# Reading changes to a minibinder against a GNAT family N-acetyltransferase

The target is a GNAT family N-acetyltransferase from Actinomycetes.

Target sequence: MAPGGRARILAGPRRRVAPAANGRSTDDKGDGVDAAQTWRLLHGTEPVGEITVTEQDWPWLSGPFSPRPRFADFAPLFARELALVEAMATDDSAAAAEAWETAYAPITSALRLEGPDGAVAGFLLHIEDGSAWFRWHD

Starting binder sequence: QSVMEEVLSLFPPENREEVRRILERNLFPYALIRALREFIERNGLSPEILEEAKEIMRRGMRRRPRRRR

A model of the two together, with the target as the first chain:
Amino acid sequence: MAPGGRARILAGPRRRVAPAANGRSTDDKGDGVDAAQTWRLLHGTEPVGEITVTEQDWPWLSGPFSPRPRFADFAPLFARELALVEAMATDDSAAAAEAWETAYAPITSALRLEGPDGAVAGFLLHIEDGSAWFRWHD
Amino acid sequence: QSVMEEVLSLFPPENREEVRRILERNLFPYALIRALREFIERNGLSPEILEEAKEIMRRGMRRRPRRRR
């Protein structure tokens, strides 16, 4: 009897929930290899900036944002969406939420976010004053 | 303790797995509220759950995650 265990590899999502984070890992420690909790913001294949994740508060990840020169083209979009988030603090109408989502759409249309395991399917990212905070899903 | 865990806890335990998927897949507040409303109505749950969830999520939107500097 030869029942082959021919399990096929499932094409499941291949993400992790959030990077583990806090440097307790002992891999890569003295080898000159970049072991990063670095997330990258891209326009197509061009780097726009990098986020170094230093804190987690599920579902949010956050840390310093290091812009590349291309970020200047997108900075106004992040400033505008945050202004609308602030406006929603005193306006919980459907119209205010739709205005914010409309202002956010160019960000998600133009930019991709890549974590340690590759690009994510969706994200919500805020950038202000050299800091970023974001959440994502696969 | 997180905002989304507080929202989950408003729902009966048997509903939480689907509500978690709704919370994870709907990043933007308006779509999320609409999806939760539809779920609540479809399952005959109390409309007060939606109002409490909205309040919890509104606090989460205004809460800046820790200082970045």
């Amino acid at each position: 009897m030869a029942p082959g265990g021919r399990a096929r590899i499932l094409a499941g999502p291949r993400r992790r929930v959030a990077p583990a984070a806090n440097g307790r890992s002992t891999d890569d420690k003295g080898d000159g290899v970049d072991a990063a909790q670095t997330w990258r913001l891209l326009h197509g294949t061009e780097p726009v900036g990098e986020i170094t994740v230093t804190e987690q508060d599920w579902p949010w990840l956050s840390g310093p944002f290091s812009p590349r020169p291309r970020f200047a083209d997108f900075a106004p979009l992040f400033a505008r969406e945050l202004a609308l988030v602030e406006a929603m603090a005193t306006d919980d109408s459907a119209a205010a939420a739709e205005a914010w989502e409309t202002a956010y759409a160019p960000i998600t249309s133009a930019l991709r976010l890549e974590g340690p395991d590759g690009a994510v399917a969706g994200f919500l990212l805020h950038i202000e004053d050299g800091s970023a905070w974001f959440r994502w899903h696969d | 303790q997180s905002v989304m865990e507080e929202v989950l806890s408003l729902f009966p335990p048997e509903n939480r797995e689907e509500v978690r998927r709704i919370l994870e897949r709907n990043l933007f507040p308006y779509a999320l509220i609409r999806a939760l409303r539809e779920f609540i109505e479809r399952n005959g749950l109390s409309p007060e759950i939606l109002e409490e969830a909205k309040e919890i999520m509104r606090r989460g939107m205004r809460r800046r995650p820790r200082r970045r500097r």

Every structure and binding effect described here is a computed prediction, not a measurement.

## 1. L27Y

Can you tell whether the L27Y variant loses or gains affinity relative to the starting design? It is predicted to lose affinity, so the start remains the running best.

The binder's L27 sits in a loop, against target G122, F123, R135 and H137. With tyrosine there, the binder cannot be placed reliably. The larger, hydroxyl-bearing ring may fit this patch poorly.

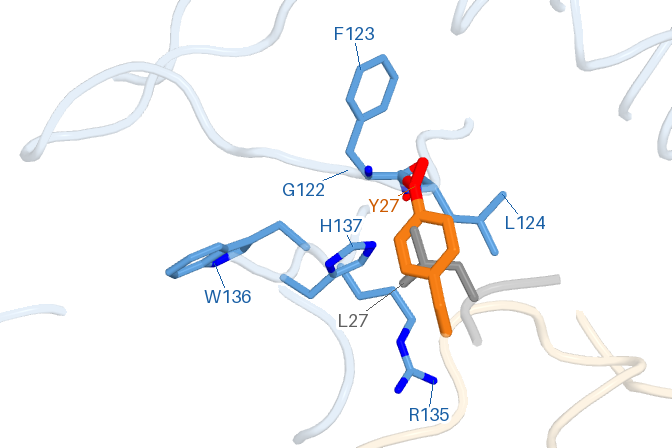
L27Y near target G122, F123, R135 and H137, with the old side chain gray, the new one orange and target residues blue. These views use one predicted model apiece and draw its polar contacts as dashes; some don't hold up in repeat predictions, and the text doesn't count them.

## 2. F28Y

Does F28Y tend to improve or spoil binding? It improves predicted binding, and this variant becomes the running best.

In the same binder loop, F28 lies against target W100, E101, Y104 and L124. Tyrosine keeps the aromatic ring and adds a hydroxyl, but the binder shifts and Y28 retains only W100. These contacts do not explain the gain.

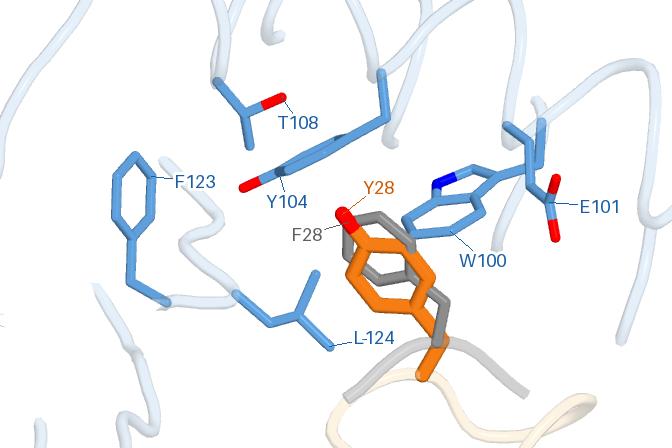
F28Y beside target W100, E101, Y104 and L124.

## 3. Y30L and R62W

Would a variant with Y30L and R62W bind more weakly than the running best, or more strongly? More strongly, the prediction says, and both changes carry forward.

Binder position 30, in helix 3, touches target A97 before and after. In the binder's tail, R62 has no steady partner, while W62 grazes target V85. The pose moves, bringing binder V3 and L23 against target W58 and adding a backbone hydrogen bond between binder N26 and target R135, while binder M4 leaves target P59. Both new side chains plausibly suit their nonpolar neighbours, but neither can take the credit alone.

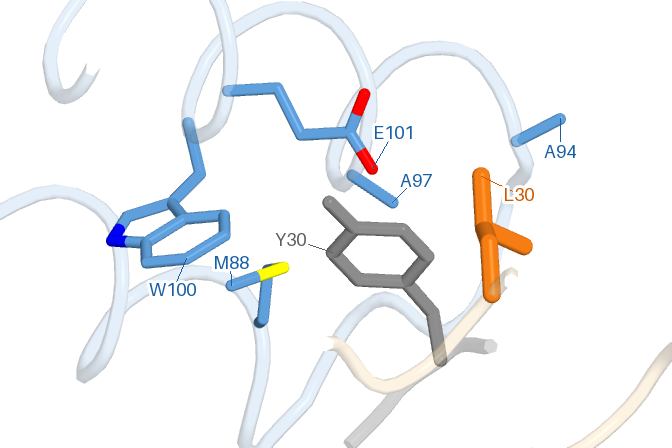
Y30L near target M88, A94, A97 and W100.

## 4. L27Q

What's the verdict on L27Q? Unfavourable, with far weaker predicted binding, so leucine stays.

Binder L27 rests on target G122, F123, R135, W136 and H137, with a backbone hydrogen bond to R135. The glutamine variant yields no trustworthy pose. A polar amide is probably a poor substitute for leucine's branched hydrocarbon here.

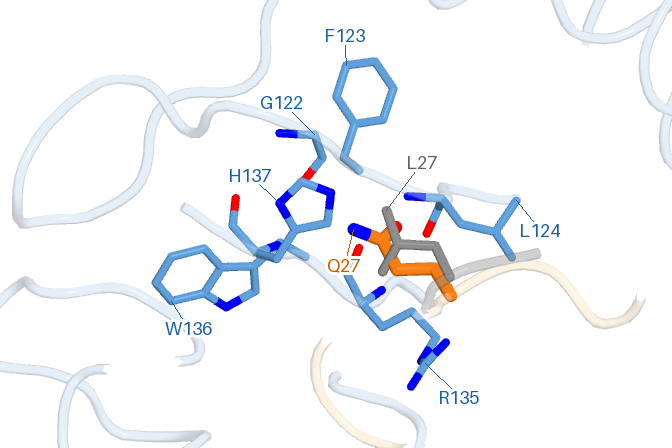
L27Q, laid onto the earlier design's pose, near target F123, R135, W136 and H137.

## 5. Y28F

Does Y28F raise binding? It doesn't; predicted binding is about flat, and the running best keeps Y28.

Both rings contact target W100, E101 and L124. Phenylalanine adds target Y104, while binder R68 loses its salt bridge to target E55. Tyrosine's earlier advantage does not show in this background, which suggests that the hydroxyl's value depends on the rest of the design.

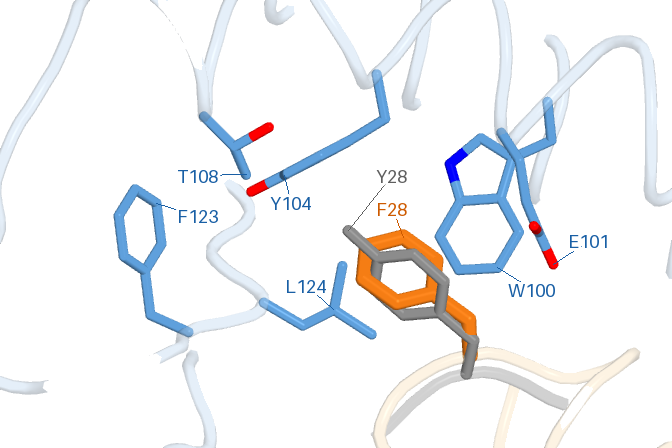
Y28F beside target W100, E101, Y104 and L124.

## 6. N26Y and L30K

Does the variant with N26Y and L30K lose or gain affinity? It loses predicted affinity, and neither change is kept.

The pose shifts, yet binder loop position 26 keeps its backbone hydrogen bond to target R135, and position 30 still meets target A97. A charged lysine may be unwelcome beside that alanine, but the contacts show no clear cause, and either change could be responsible.

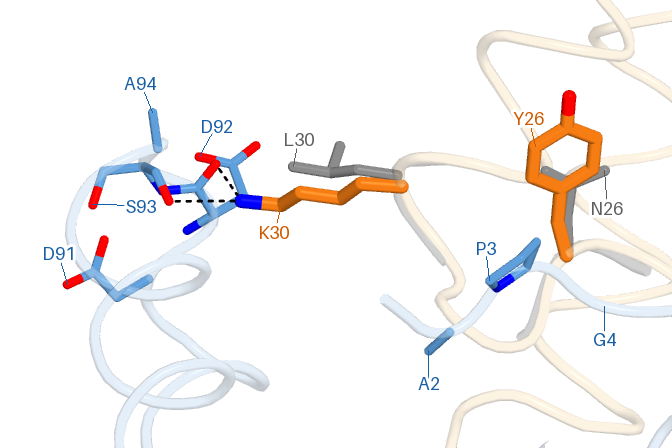
L30K and N26Y, with the old binder laid onto the new pose, near target P3, D92, S93 and A94.

## 7. R68H

Would you expect R68H to improve or spoil binding? It seems to do neither in the prediction, so R68 stays.

Near the binder's end, R68 forms a salt bridge with target E55. The shorter, mostly uncharged histidine only brushes that glutamate, so the bridge probably contributes little.

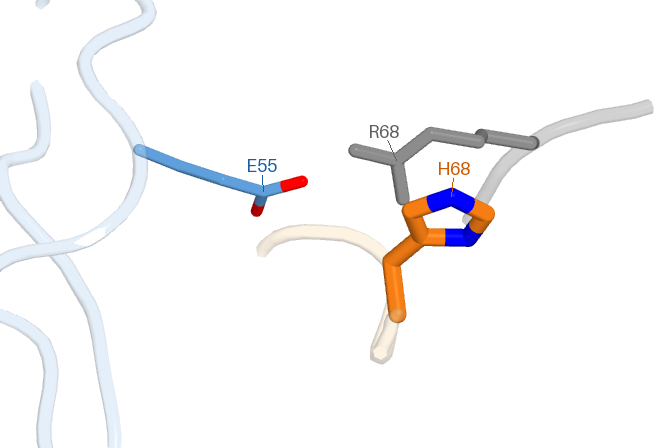
R68H near target E55, with the old binder laid onto the new pose.

## 8. L23S

Would the L23S variant bind more weakly or more strongly than the running best? Far more weakly, by prediction, and it is set aside.

L23, in binder helix 2, leans on target W58 and makes a backbone hydrogen bond to target R135. With serine, no dependable pose emerges. Serine has the same backbone groups, so losing leucine's nonpolar bulk is the likelier cause, perhaps along with a less stable helix.

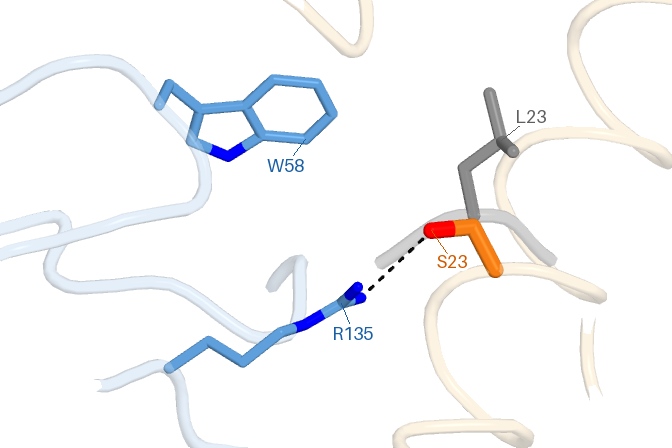
L23S near target W58 and R135.

## 9. G60I

What's the verdict on G60I? Neutral: computed binding is about unchanged, and glycine stays.

In binder helix 4, G60 skims target P59, and I60 makes similarly faint contact with target W60. Binder R68 also loses its salt bridge to target E55. The added hydrophobic bulk seems to find little surface to cover.

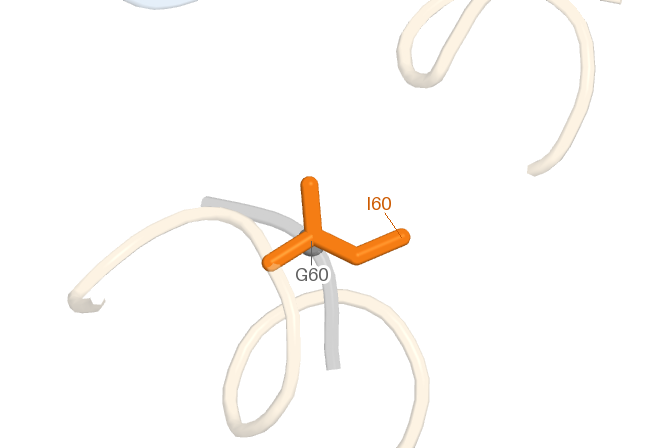
G60I, with no target residue close enough to be drawn.

## 10. M4F

Can you say whether M4F raises binding? It does, by a large predicted margin, making this variant the running best.

M4, in binder helix 1, touches target W58, whereas F4 also reaches target P59 and R135. As the pose shifts, binder E5 and R20 settle against W58, and binder E24 hydrogen-bonds to it. Binder V3 leaves W58, and binder N26 and L27 lose their backbone hydrogen bonds to R135.

A flat, rigid ring can pack well against tryptophan, proline and arginine, which may explain why the trade pays.

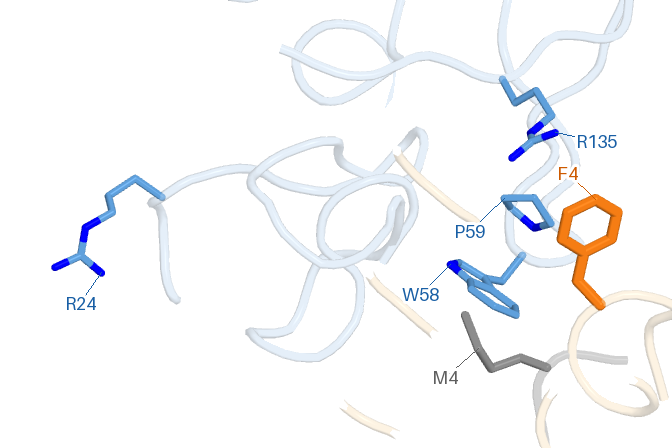
M4F among target R24, W58, P59 and R135.

## 11. P65L and R67E

With P65L and R67E together, is affinity lost or gained? Neither, according to the prediction, so the running best stands.

In the binder's tail, P65 lies on target W60 and W133, while L65 moves to target V85 and E86. R67's salt bridges to target E128 and D129 disappear, and E67 finds no steady partner. The shifted binder also trades W62 for M61 against target V85 and M88. New contacts may be offsetting the lost ones.

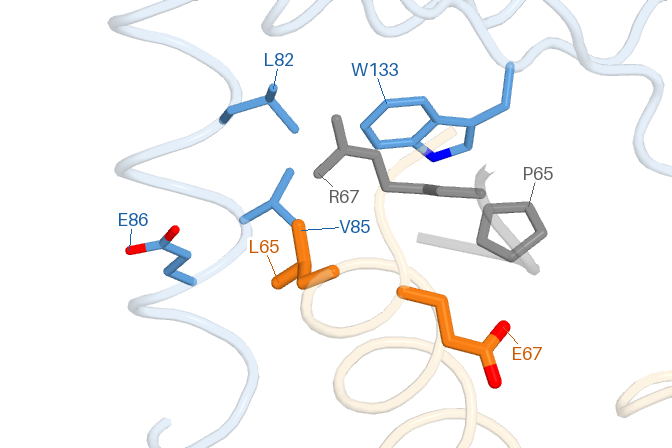
P65L and R67E, with the old binder laid onto the new pose, near target L82, V85, E86 and W133.

## 12. R64Y

Is R64Y likely to improve binding or spoil it? It is predicted to do neither, and R64 remains.

This tail arginine forms salt bridges with target E86 and E128 and rests on target W133. Tyrosine keeps W133, adds target L82 and H126, and hydrogen-bonds to E128. Packing and hydrogen bonding appear to replace charge pairing about evenly, though contacts also change elsewhere.

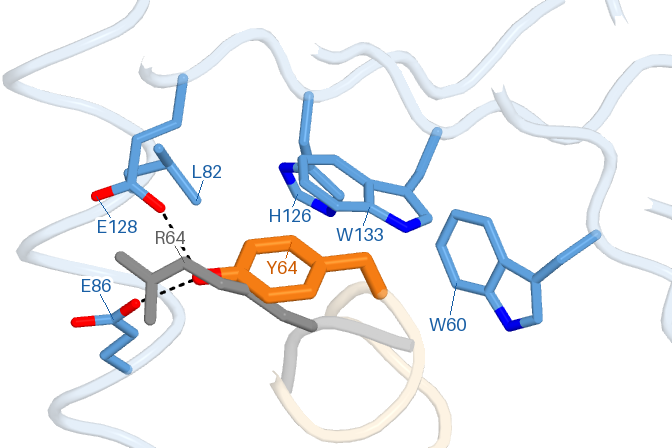
R64Y near target L82, E86, H126, E128 and W133.

## 13. L30Y and W62R

Would the variant with L30Y and W62R bind more weakly or more strongly? More weakly, as modelled, so L30 and W62 stay.

Binder position 30 touches target A94 and A97 either way. W62 lies against target V85 and M88, whereas R62 only grazes target E86, A89 and W133. The pose shifts, and binder L23 and E24 lose their contacts with target W58. This reversal supports the leucine and tryptophan as a pair, still without separating their effects.

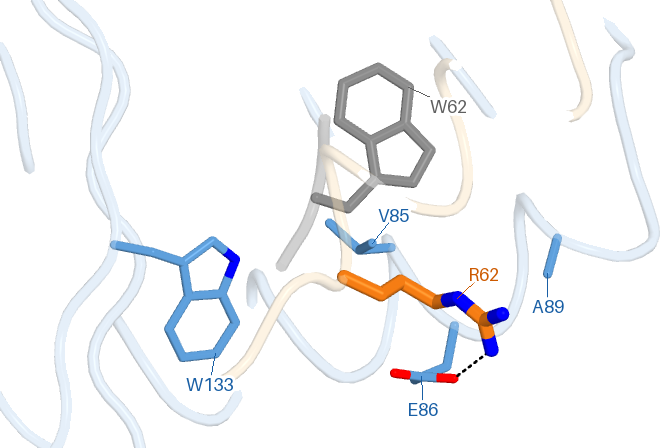
W62R, with the old binder laid onto the new pose, near target V85, E86, A89 and W133.

## 14. Y28E

What's the verdict on Y28E? Strongly unfavourable for predicted binding, so tyrosine is retained.

Binder Y28 sits against target W100, E101 and Y104. Glutamate loses Y104 and puts a negative charge close to E101. Repulsion and the missing ring probably both matter, consistent with neutral, aromatic phenylalanine being tolerated here.

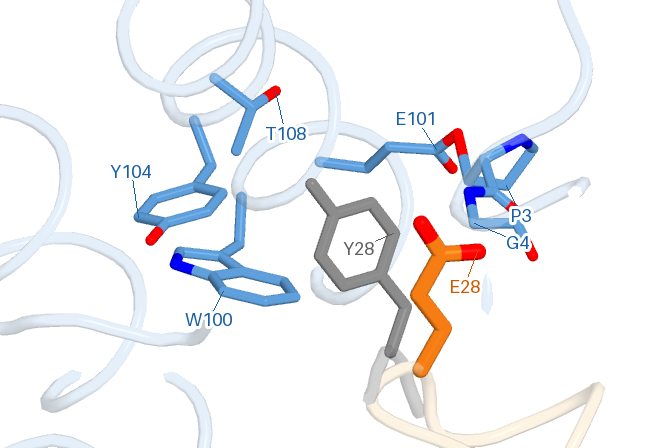
Y28E beside target W100, E101, Y104 and T108.

## 15. L27S

Does L27S raise binding? It doesn't; it lowers predicted binding, and the running best is unchanged.

Binder L27 covers target G122, F123, L124, R135 and H137. Serine reaches only L124 and R135, hydrogen-bonding to the latter, while binder F4 loses contact with R135. The new bond apparently cannot repay the lost nonpolar packing.

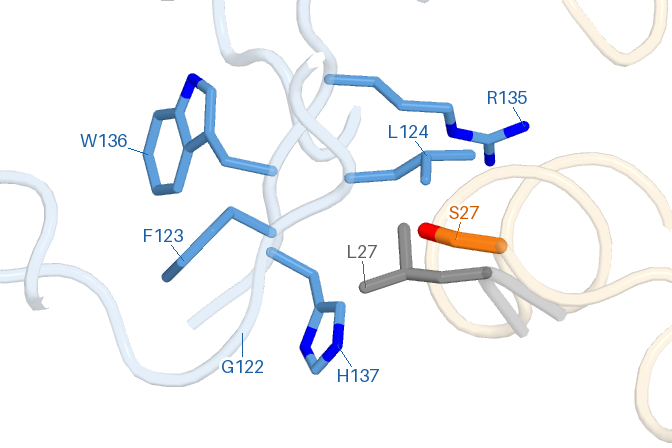
L27S near target G122, F123, L124, R135 and H137.

## 16. L27G and Y28F

Can you tell whether L27G with Y28F loses or gains affinity? The predicted loss is large, and both changes are dropped.

In the running best, L27 covers the target strands around F123 and R135, and Y28 meets target W100, E101 and Y104. The variant has no reliable placement. Since Y28F alone is neutral in an earlier background, suspicion falls on glycine, which removes the side chain and may loosen the loop.

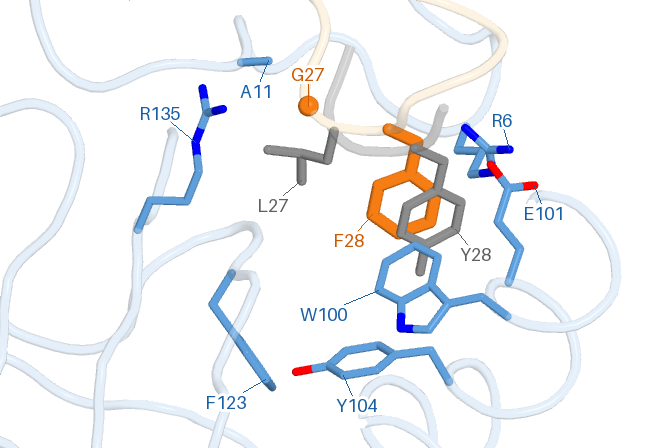
Y28F and L27G near target W100, E101, Y104, F123 and R135.

## 17. R63Y

Does R63Y tend to improve or spoil binding? It improves predicted binding, and the variant becomes the running best.

In the binder's tail, R63 hardly reaches target W133. Y63 lies against target V85 and E86 and makes backbone hydrogen bonds to target H126 and W133. In the shifted pose, binder W62 gains a backbone hydrogen bond to target W60 but leaves target M88, and binder R67 loses its salt bridge to target E128. The ring may seat the tail where its backbone can bond to the target's strands.

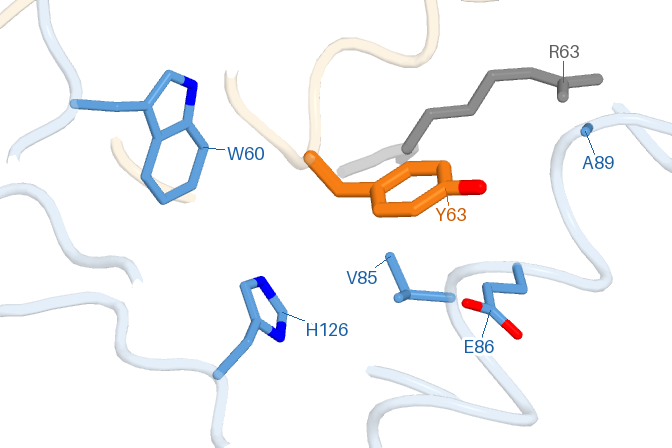
R63Y near target W60, V85, E86, A89 and H126.

## The overall best and what the predictions favour

The R63Y variant is the best overall. It also carries M4F, F28Y, Y30L and R62W, and is predicted to bind far better than the start, with a confidently modelled interface.

Final binder sequence: QSVFEEVLSLFPPENREEVRRILERNLYPLALIRALREFIERNGLSPEILEEAKEIMRRGMWYRPRRRR

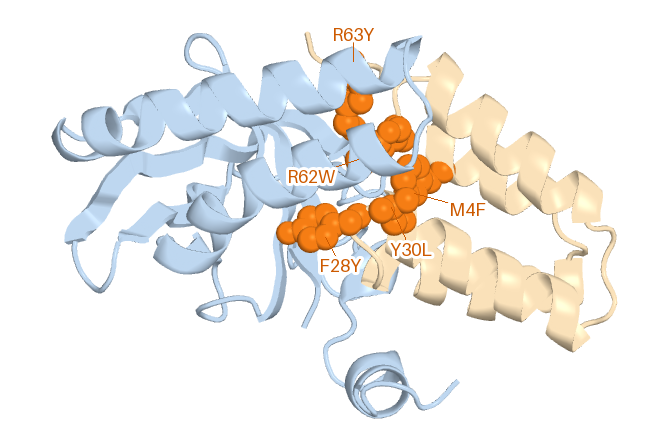
The whole final complex, with the target pale blue, the binder pale orange and side chains that differ from the start as orange spheres.

The predictions favour a binder that surrounds target W58, with phenylalanine at position 4 and leucine at 23, and that lays leucine 27 across the target strands bearing F123 and R135. Binder position 28 does best with a neutral aromatic ring against target W100, E101 and Y104. Leucine at 30, beside target A94 and A97, and tryptophan at 62, beside target V85, are favoured as a pair. Tyrosine at 63 adds packing on target V85 and E86.

They argue against serine at binder position 23, against smaller, polar or bulkier replacements such as serine, glutamine or tyrosine at 27, and against a negative charge at 28. The changes tried at binder positions 60, 64, 65, 67 and 68 leave predicted binding about level, even when salt bridges vanish. For this target, the predictions favour well-fitted nonpolar and aromatic side chains over charge pairs along the tail.